Reading a nanobody interface through its mutants

The target is an AlpA family phage regulatory protein from Thermodesulfobacteriota, possibly a single domain of it.

Target sequence: MTTHKTTQGKSNEFATPKLLRLRQVLQIIPVSRSTWWSGVRDGRFPRPIKLSIGCTCWRESDVLRLVEGENSTRQTD

Starting nanobody, numbered sequentially along the chain: QVQLQESGGGLVQAGGSLRLSCKASGILLRIYIVTWYRQAPGKERELVALINPEGNEYTVDSVKGRFTISRDNVQNTVYLEMNNLKPEDTAVYYCNALDLENNLRYWGQGTQVTVSS

Folding the sequences together gives this model.
């Protein structure tokens, strides 16, 4: 338990990931819940982050990358 | 044959407004994820806003409150209303239609938006 580090970060607003619950994911990605979980299992959709029991989320950036596709500028030489 | 055609770009002074249009033929935009992207010179293309088939809208934080995406199903057109424009909004704006399940994408050719200070 450490609360002292988070209160003094003045640059953490650029590093904090935005997380989406399944309902919010499906508001962006128009597939059924069963299709979404099938894709997660098959590696077509991003794996979730389990924050706690019953609290499963996805990084917004990972979800939006599905919309953006391969047009990422991240490139390894 | 599928075509997306952007229009509504141009030169505008800071604080001004523009409305971009993306009109489609050959597909119904209402069954696609329709996304506006922008790309400034020397920068990565970035997602700006999208509207999905269910009509849910998403806008990135940097333009939230200034840009609004909407869809007119009768005209088969998606709009990006851009208000309180800033020089940092200067970019080529692209419309994209995505069928995620079939991994099928259609792009427009882009429309230039230039915001002078």
């Amino acid at each position: 338990m450490t609360t002292h580090k988070t209160t003094q970060g003045k640059s953490n607003e650029f590093a904090t990931p935005k997380l989406l619950r399944l309902r919010q994911v499906l508001q962006i990605i128009p597939v059924s819940r069963s299709t979404w979980w099938s894709g997660v299992r098959d590696g077509r959709f991003p794996r979730p982050i389990k924050l706690s029991i019953g609290c499963t989320c996805w990084r917004e950036s990972d979800v939006l990358r599905l919309v953006e596709g391969e047009n990422s500028t991240r490139q390894t030489d | 044959q599928v075509q997306l055609q952007e229009s509504g770009g141009g030169l505008v002074q800071a604080g001004g407004s523009l409305r971009l249009s993306c009109k489609a033929s050959g597909i119904l935009l209402r069954i696609y994820i329709v996304t506006w992207y922008r790309q400034a010179p020397g920068k990565e293309r970035e997602l700006v806003a999208l509207i999905n088939p269910e009509g849910n809208e998403y806008t990135v934080d940097s333009v939230k409150g200034r840009f609004t995406i909407s869809r007119d199903n009768v005209q088969n057109t998606v709009y990006l209303e851009m208000n309180n424009l800033k020089p940092e909004d200067t970019a080529v704006y692209y419309c994209n239609a995505l069928d995620l399940e079939n991994n099928l994408r259609y792009w427009g050719q882009g429309t230039q938006v230039t915001v002078s200070s």

None of these binders has been made or tested; all structures and binding effects are predictions.

What happens when L28I + E54N changes the nanobody's CDR1 and CDR2 together? The mutant is predicted to improve binding and becomes the running best. Binder position 28 has no steady contact with the target as either leucine or isoleucine. Glu54 had none either, whereas Asn54 grazes the target's Pro30, and elsewhere binder Leu100 stops packing against target Ile29. A small neutral amide may suit the edge of a nonpolar proline better than a carboxylate does, but the two mutations cannot be credited separately.

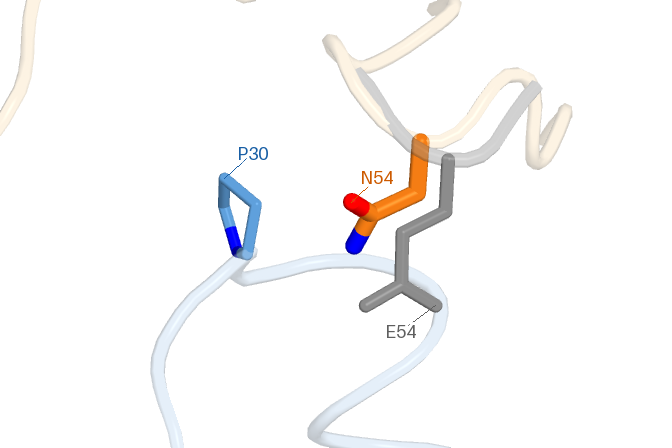
E54N beside target Pro30, with the old side chain in gray, the new one in orange and the target's residues in blue. Dashes in these pictures mark polar contacts in a single prediction; the description keeps to bonds found in a majority of the models.

Is there room in CDR2 for N52Y? The predicted effect is strongly negative. Binder Asn52 hydrogen-bonds to the backbone of target Gln27 and rests against Pro30, while the tyrosine mutant cannot be placed on the target with confidence. A short amide can bond to a backbone at close range, and a large ring probably cannot fit the same space.

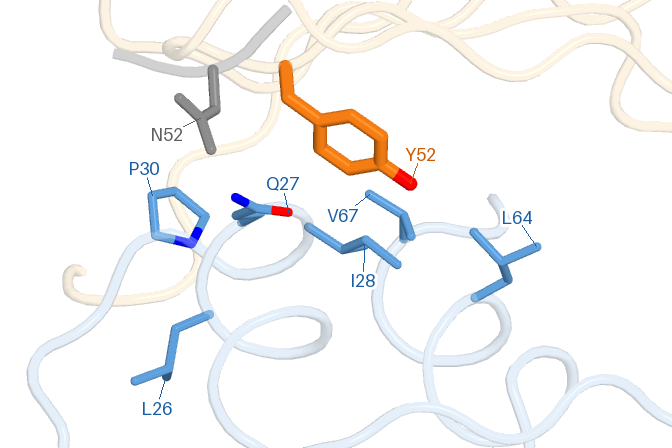
N52Y among target Leu26, Gln27, Ile28, Pro30, Leu64 and Val67.

How does T35Y, in CDR1, fare? It ranks far lower than the running best. Binder Thr35 only brushes target Val67, and with tyrosine there the model finds no reliable binding arrangement. A light contact need not mean spare room, and the ring may crowd the neighboring side chains.

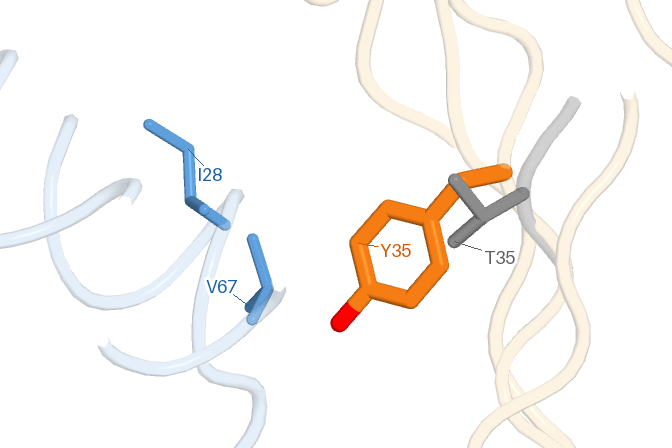
T35Y with target Ile28 and Val67.

What does the positive charge of Y58R do in CDR2? This mutant is a much poorer predicted binder. The nanobody's Tyr58 lies against target Ile28, Glu60 and Leu64 and hydrogen-bonds to Glu60. Arginine could in principle pair with that glutamate, yet no dependable complex emerges. Its flexible, charged side chain is probably a poor substitute for a flat ring on the two hydrophobic residues.

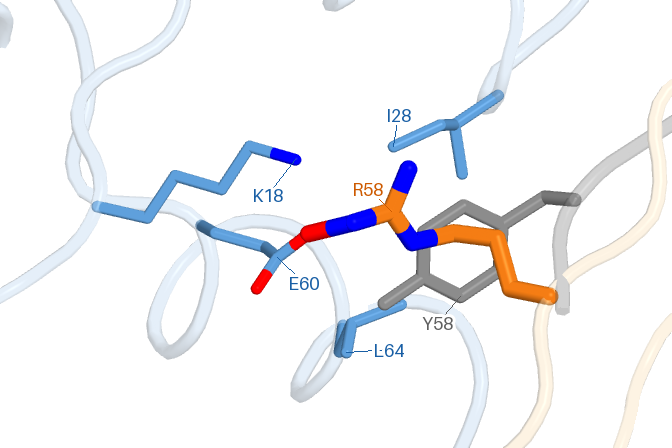
Y58R with target Lys18, Ile28, Glu60 and Leu64.

And if N56G removes a CDR2 side chain altogether? The mutant ranks higher and is carried forward. Binder Asn56 packed against target Gln27, which Gly56 hardly reaches, so added contact cannot explain the gain. Glycine permits backbone angles that are awkward for other residues, and it may let the loop turn more comfortably.

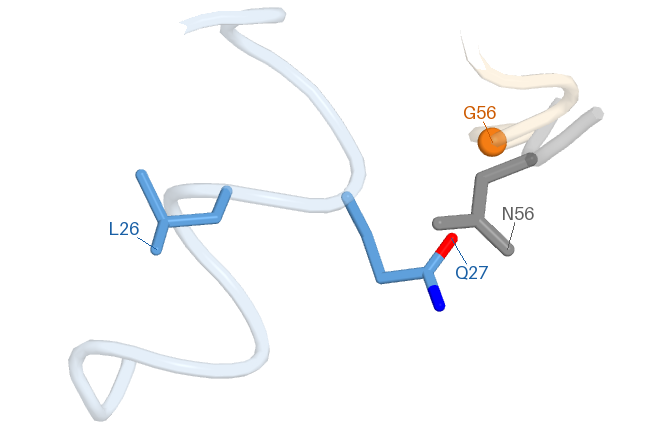
N56G near target Leu26 and Gln27.

How does Y58V + L98F, spanning CDR2 and CDR3, compare? It is predicted to impair binding severely. Valine has neither the reach nor the hydroxyl that binder Tyr58 uses at target Ile28, Glu60 and Leu64, and phenylalanine adds bulk where binder Leu98 sits against target Val67. The complex is too uncertain to show new contacts, and either mutation could be responsible.

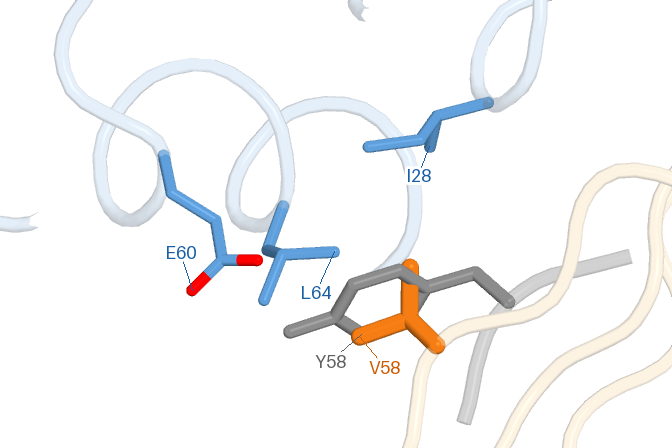
Y58V with target Ile28, Glu60 and Leu64.

Does L104R, in CDR3, make a difference? Predicted binding is essentially unchanged, so the running best keeps Leu104. Neither residue makes lasting contact with the target, which probably explains why even a switch from hydrophobic to charged is tolerated.

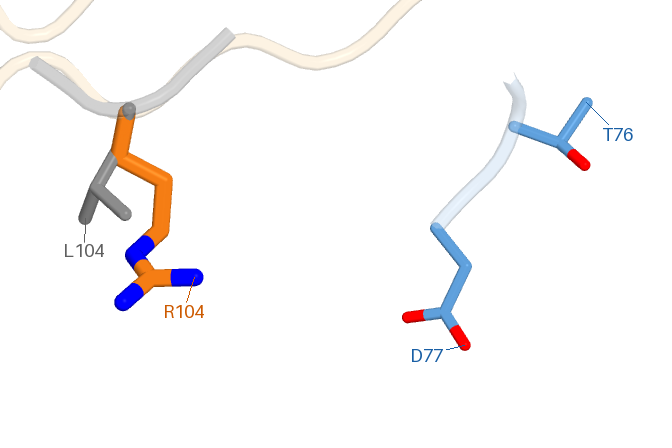
L104R with target Thr76 and Asp77.

What comes of E57H, in CDR2? The predicted effect is negative. Binder position 57 just skims target Gln27 as either glutamate or histidine. The contacts offer no explanation for the drop, and Glu57 stays.

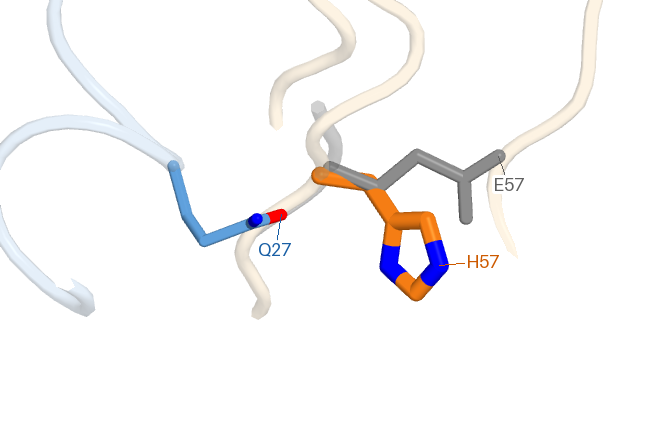
E57H near target Gln27.

Where does the pair Y58R + L104I land? It ranks far below the running best. The mutant has no trustworthy placement, having given up binder Tyr58's hold on target Ile28, Glu60 and Leu64. Binder Leu104 had no steady contact to lose, and Y58R did similar damage alone, so the arginine is the likely cause.

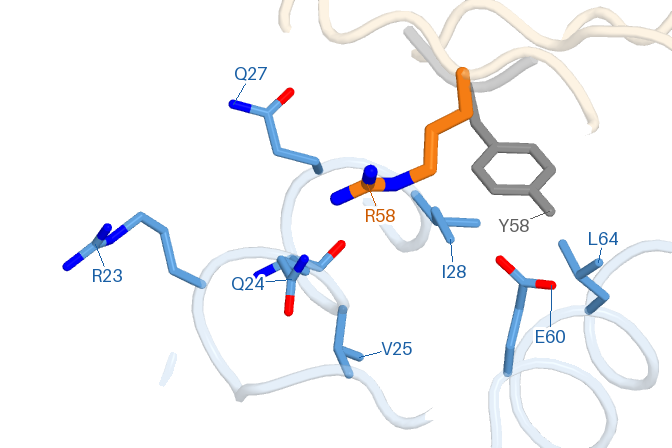
Y58R, with the mutant laid onto the earlier design's pose, among target residues including Gln27, Ile28, Glu60 and Leu64.

Can leucine stand in for tyrosine in Y58L? The mutation is predicted to impair binding greatly. Binder Leu58 still packs against target Ile28, but the contacts with Glu60 and Leu64 disappear, including the hydrogen bond. The salt bridge from binder Asp61 to target Lys18 goes too. Hydrophobic character alone appears insufficient here.

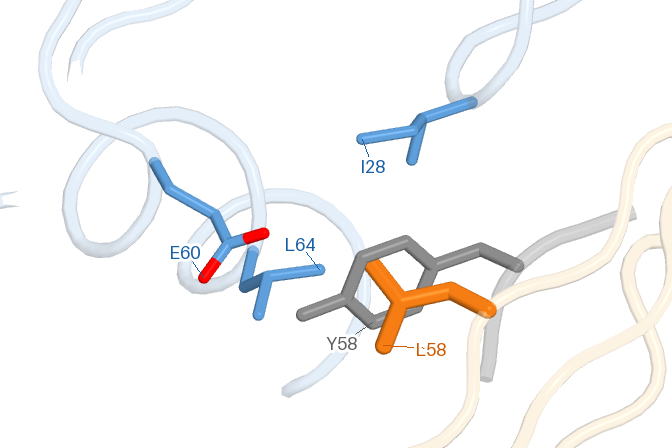
Y58L with target Ile28, Glu60 and Leu64.

What about a neutral polar side chain, as in Y58Q? This too is a far poorer predicted binder, and its position on the target is unresolved. Glutamine can donate a hydrogen bond, as binder Tyr58 does to target Glu60, but has no broad face to lay on Ile28 and Leu64. Together with the leucine result, this suggests that the site needs both features in one side chain.

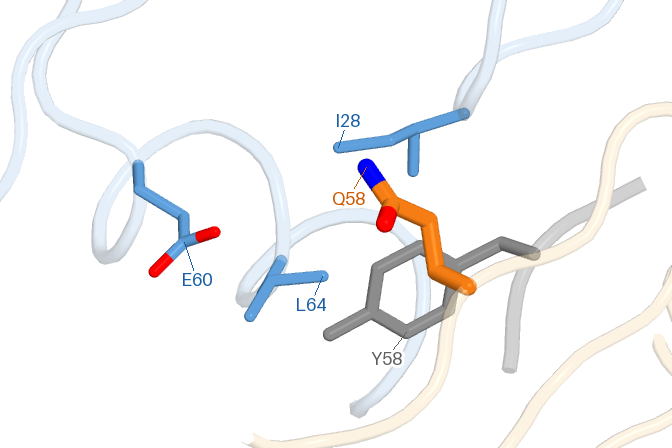
Y58Q with target Ile28, Glu60 and Leu64.

What follows from G56N + R105A, in CDR2 and CDR3? The predicted effect is large and negative. The restored binder Asn56 only grazes target Gln27, as the glycine did. Binder Arg105 hydrogen-bonded to the backbone of target Val67, whereas Ala105 merely brushes Asn71. The nanobody shifts, bringing its Leu47 against target Leu64 and breaking the bond from its Asn52 to the backbone of target Ile28. Undoing the favorable glycine probably accounts for part of the drop, and losing the arginine's anchor may add to it.

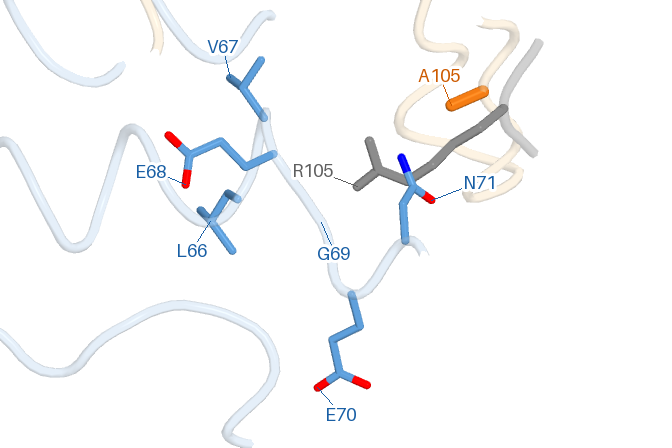
R105A beside the target stretch from Leu66 to Asn71.

How does CDR3 respond to L98P? The mutant ranks much lower. Binder Leu98 packs against target Val67, and the proline version yields no credible complex. Proline shortens the hydrophobic reach, restricts the backbone and removes its amide hydrogen, so it may disturb the base of the loop as well as the contact.

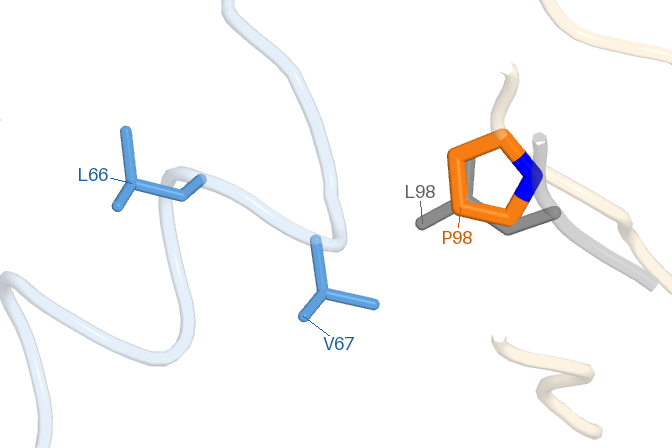
L98P with target Leu66 and Val67.

What does a ring do further along CDR3, with L100F? The mutant is a better predicted binder and becomes the running best. Binder Leu100 made only glancing contact with target Ile29 and Leu66. Phe100 packs against both and also reaches Pro30, Val31 and Phe45. Meanwhile binder Ile33 gains contact with target Val67, and binder Leu47 leaves target Glu68. The broad aromatic side chain seems to cover a hydrophobic patch that leucine left mostly unused.

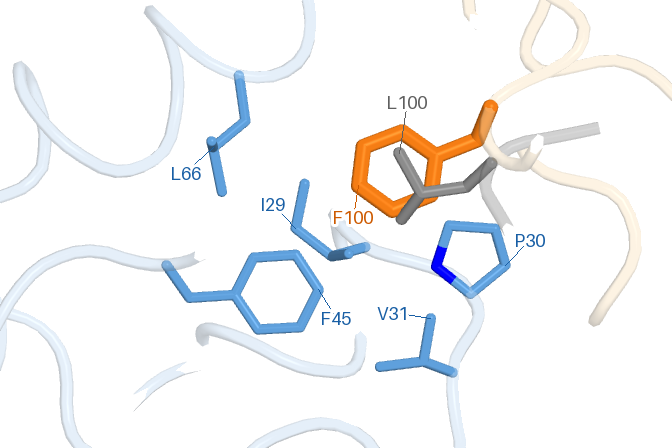
L100F with target Ile29, Pro30, Val31, Phe45 and Leu66.

How does I31N + N102S, in CDR1 and CDR3, turn out? The predicted effect is positive, and both mutations are kept. Neither binder position touches the target steadily before or after, although binder Leu47 regains its packing on target Glu68. The contacts do not clearly explain the gain, which may be an indirect effect on the loops and cannot be assigned to either mutation.

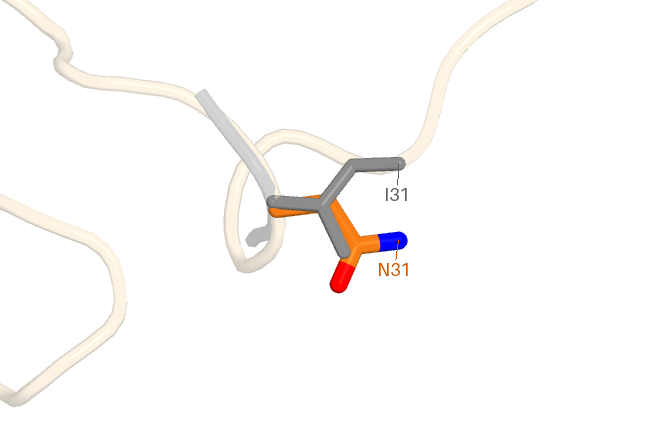
I31N, with no target residue close enough to be drawn.

Does E57M change the ranking? The mutant ranks about level with the running best and is not adopted. Where binder Glu57 skimmed target Gln27, Met57 forms a backbone-to-backbone hydrogen bond with it, while binder Leu47 loses contact with target Glu68. The gain and loss may cancel, and the new bond does not use the methionine side chain.

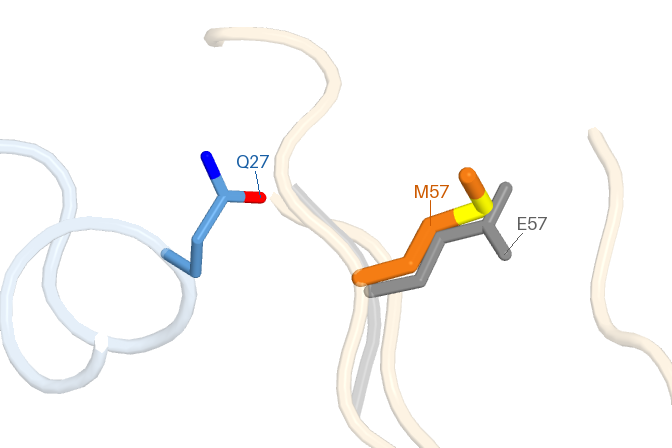
E57M near target Gln27.

What is the effect of an acidic side chain in Y58D? It is predicted to impair binding sharply, and the model cannot settle on a bound arrangement. Aspartate is too short to replace binder Tyr58 across target Ile28 and Leu64. It would also bring a negative charge near Glu60 in place of a hydrogen-bond donor, probably compounding the loss of the ring.

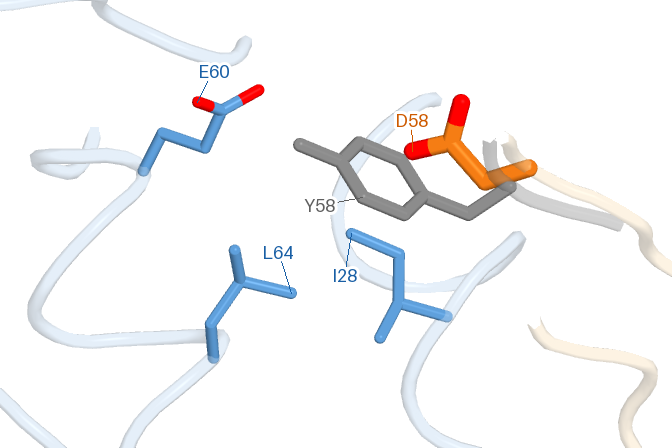
Y58D, with the mutant laid onto the earlier design's pose, beside target Ile28, Glu60 and Leu64.

What if L50I + L98I swaps leucines in CDR2 and CDR3 for their isomer? The mutant ranks lower. Both isoleucines still pack against target Val67, but binder position 50 no longer reaches target Ile28, and binder Lys64 comes close to the like-charged target Lys18. Branching nearer the backbone may spoil the fit even at equal size, though neither mutation is tried alone.

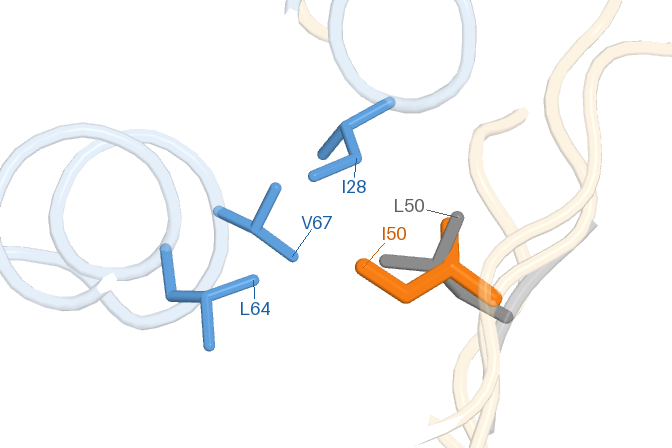
L50I with target Ile28, Leu64 and Val67.

How does E57S + R105I, in CDR2 and CDR3, perform? It is a much poorer predicted binder. Binder Ser57 brushes target Gln27 as the glutamate did. Binder Ile105 cannot make the arginine's hydrogen bond to the backbone of target Val67 and only grazes Ser72, and binder Asn54 loses its packing on target Pro30. Both mutants lacking Arg105 fall steeply, which points to that residue, but each also carries another mutation.

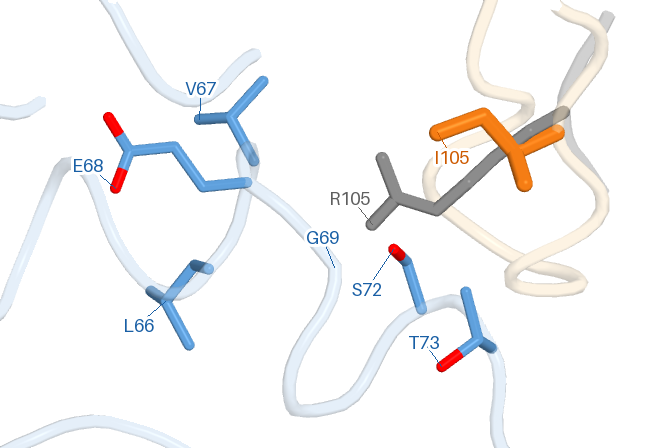
R105I with target Leu66, Val67, Glu68, Gly69, Ser72 and Thr73.

The best design overall carries L28I + I31N + E54N + N56G + L100F + N102S. It is a far better predicted binder than the starting nanobody, and its interface is modelled with confidence.

Its sequence is: QVQLQESGGGLVQAGGSLRLSCKASGIILRNYIVTWYRQAPGKERELVALINPNGGEYTVDSVKGRFTISRDNVQNTVYLEMNNLKPEDTAVYYCNALDFESNLRYWGQGTQVTVSS

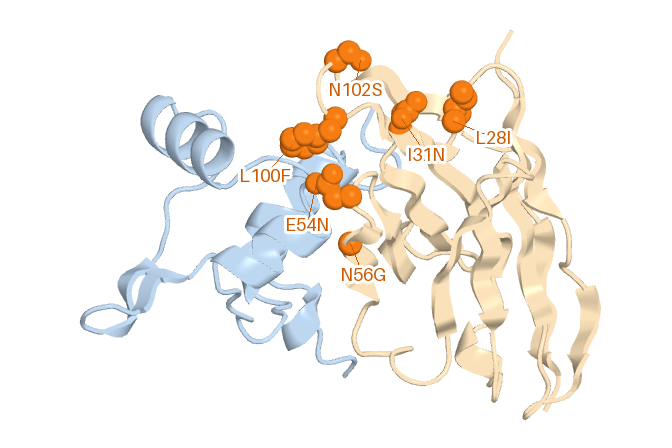
The whole final complex, with the target in pale blue, the binder in pale orange and the side chains that differ from the start as orange spheres.

For this target, the predictions favor close-fitting cover of a hydrophobic surface. An aromatic ring at binder position 100 spreads over target Ile29, Pro30, Val31 and Phe45. Leucines at binder positions 50 and 98, together with Ile33, meet target Val67, and Leu50 also reaches target Ile28. Binder Ile33, Pro53 and Asn54 gather around target Pro30, while framework Tyr37 and Leu47 lie against target Glu68.

The predictions also favor well-placed polar anchors. Binder Tyr58 combines packing on target Ile28 and Leu64 with a hydrogen bond to Glu60, and no replacement tried comes close. The compact binder Asn52 bonds to the backbone of target Gln27 and Ile28, the long binder Arg105 reaches the backbone of target Val67, and binder Asp61 pairs with target Lys18. Glycine is preferred to asparagine at binder position 56, and position 104 tolerates arginine without benefit.

The changes to avoid, by these predictions, are tyrosine at binder positions 35 or 52, proline at 98, histidine at 57, isoleucine at both 50 and 98, and giving up Tyr58 or, less certainly, Arg105.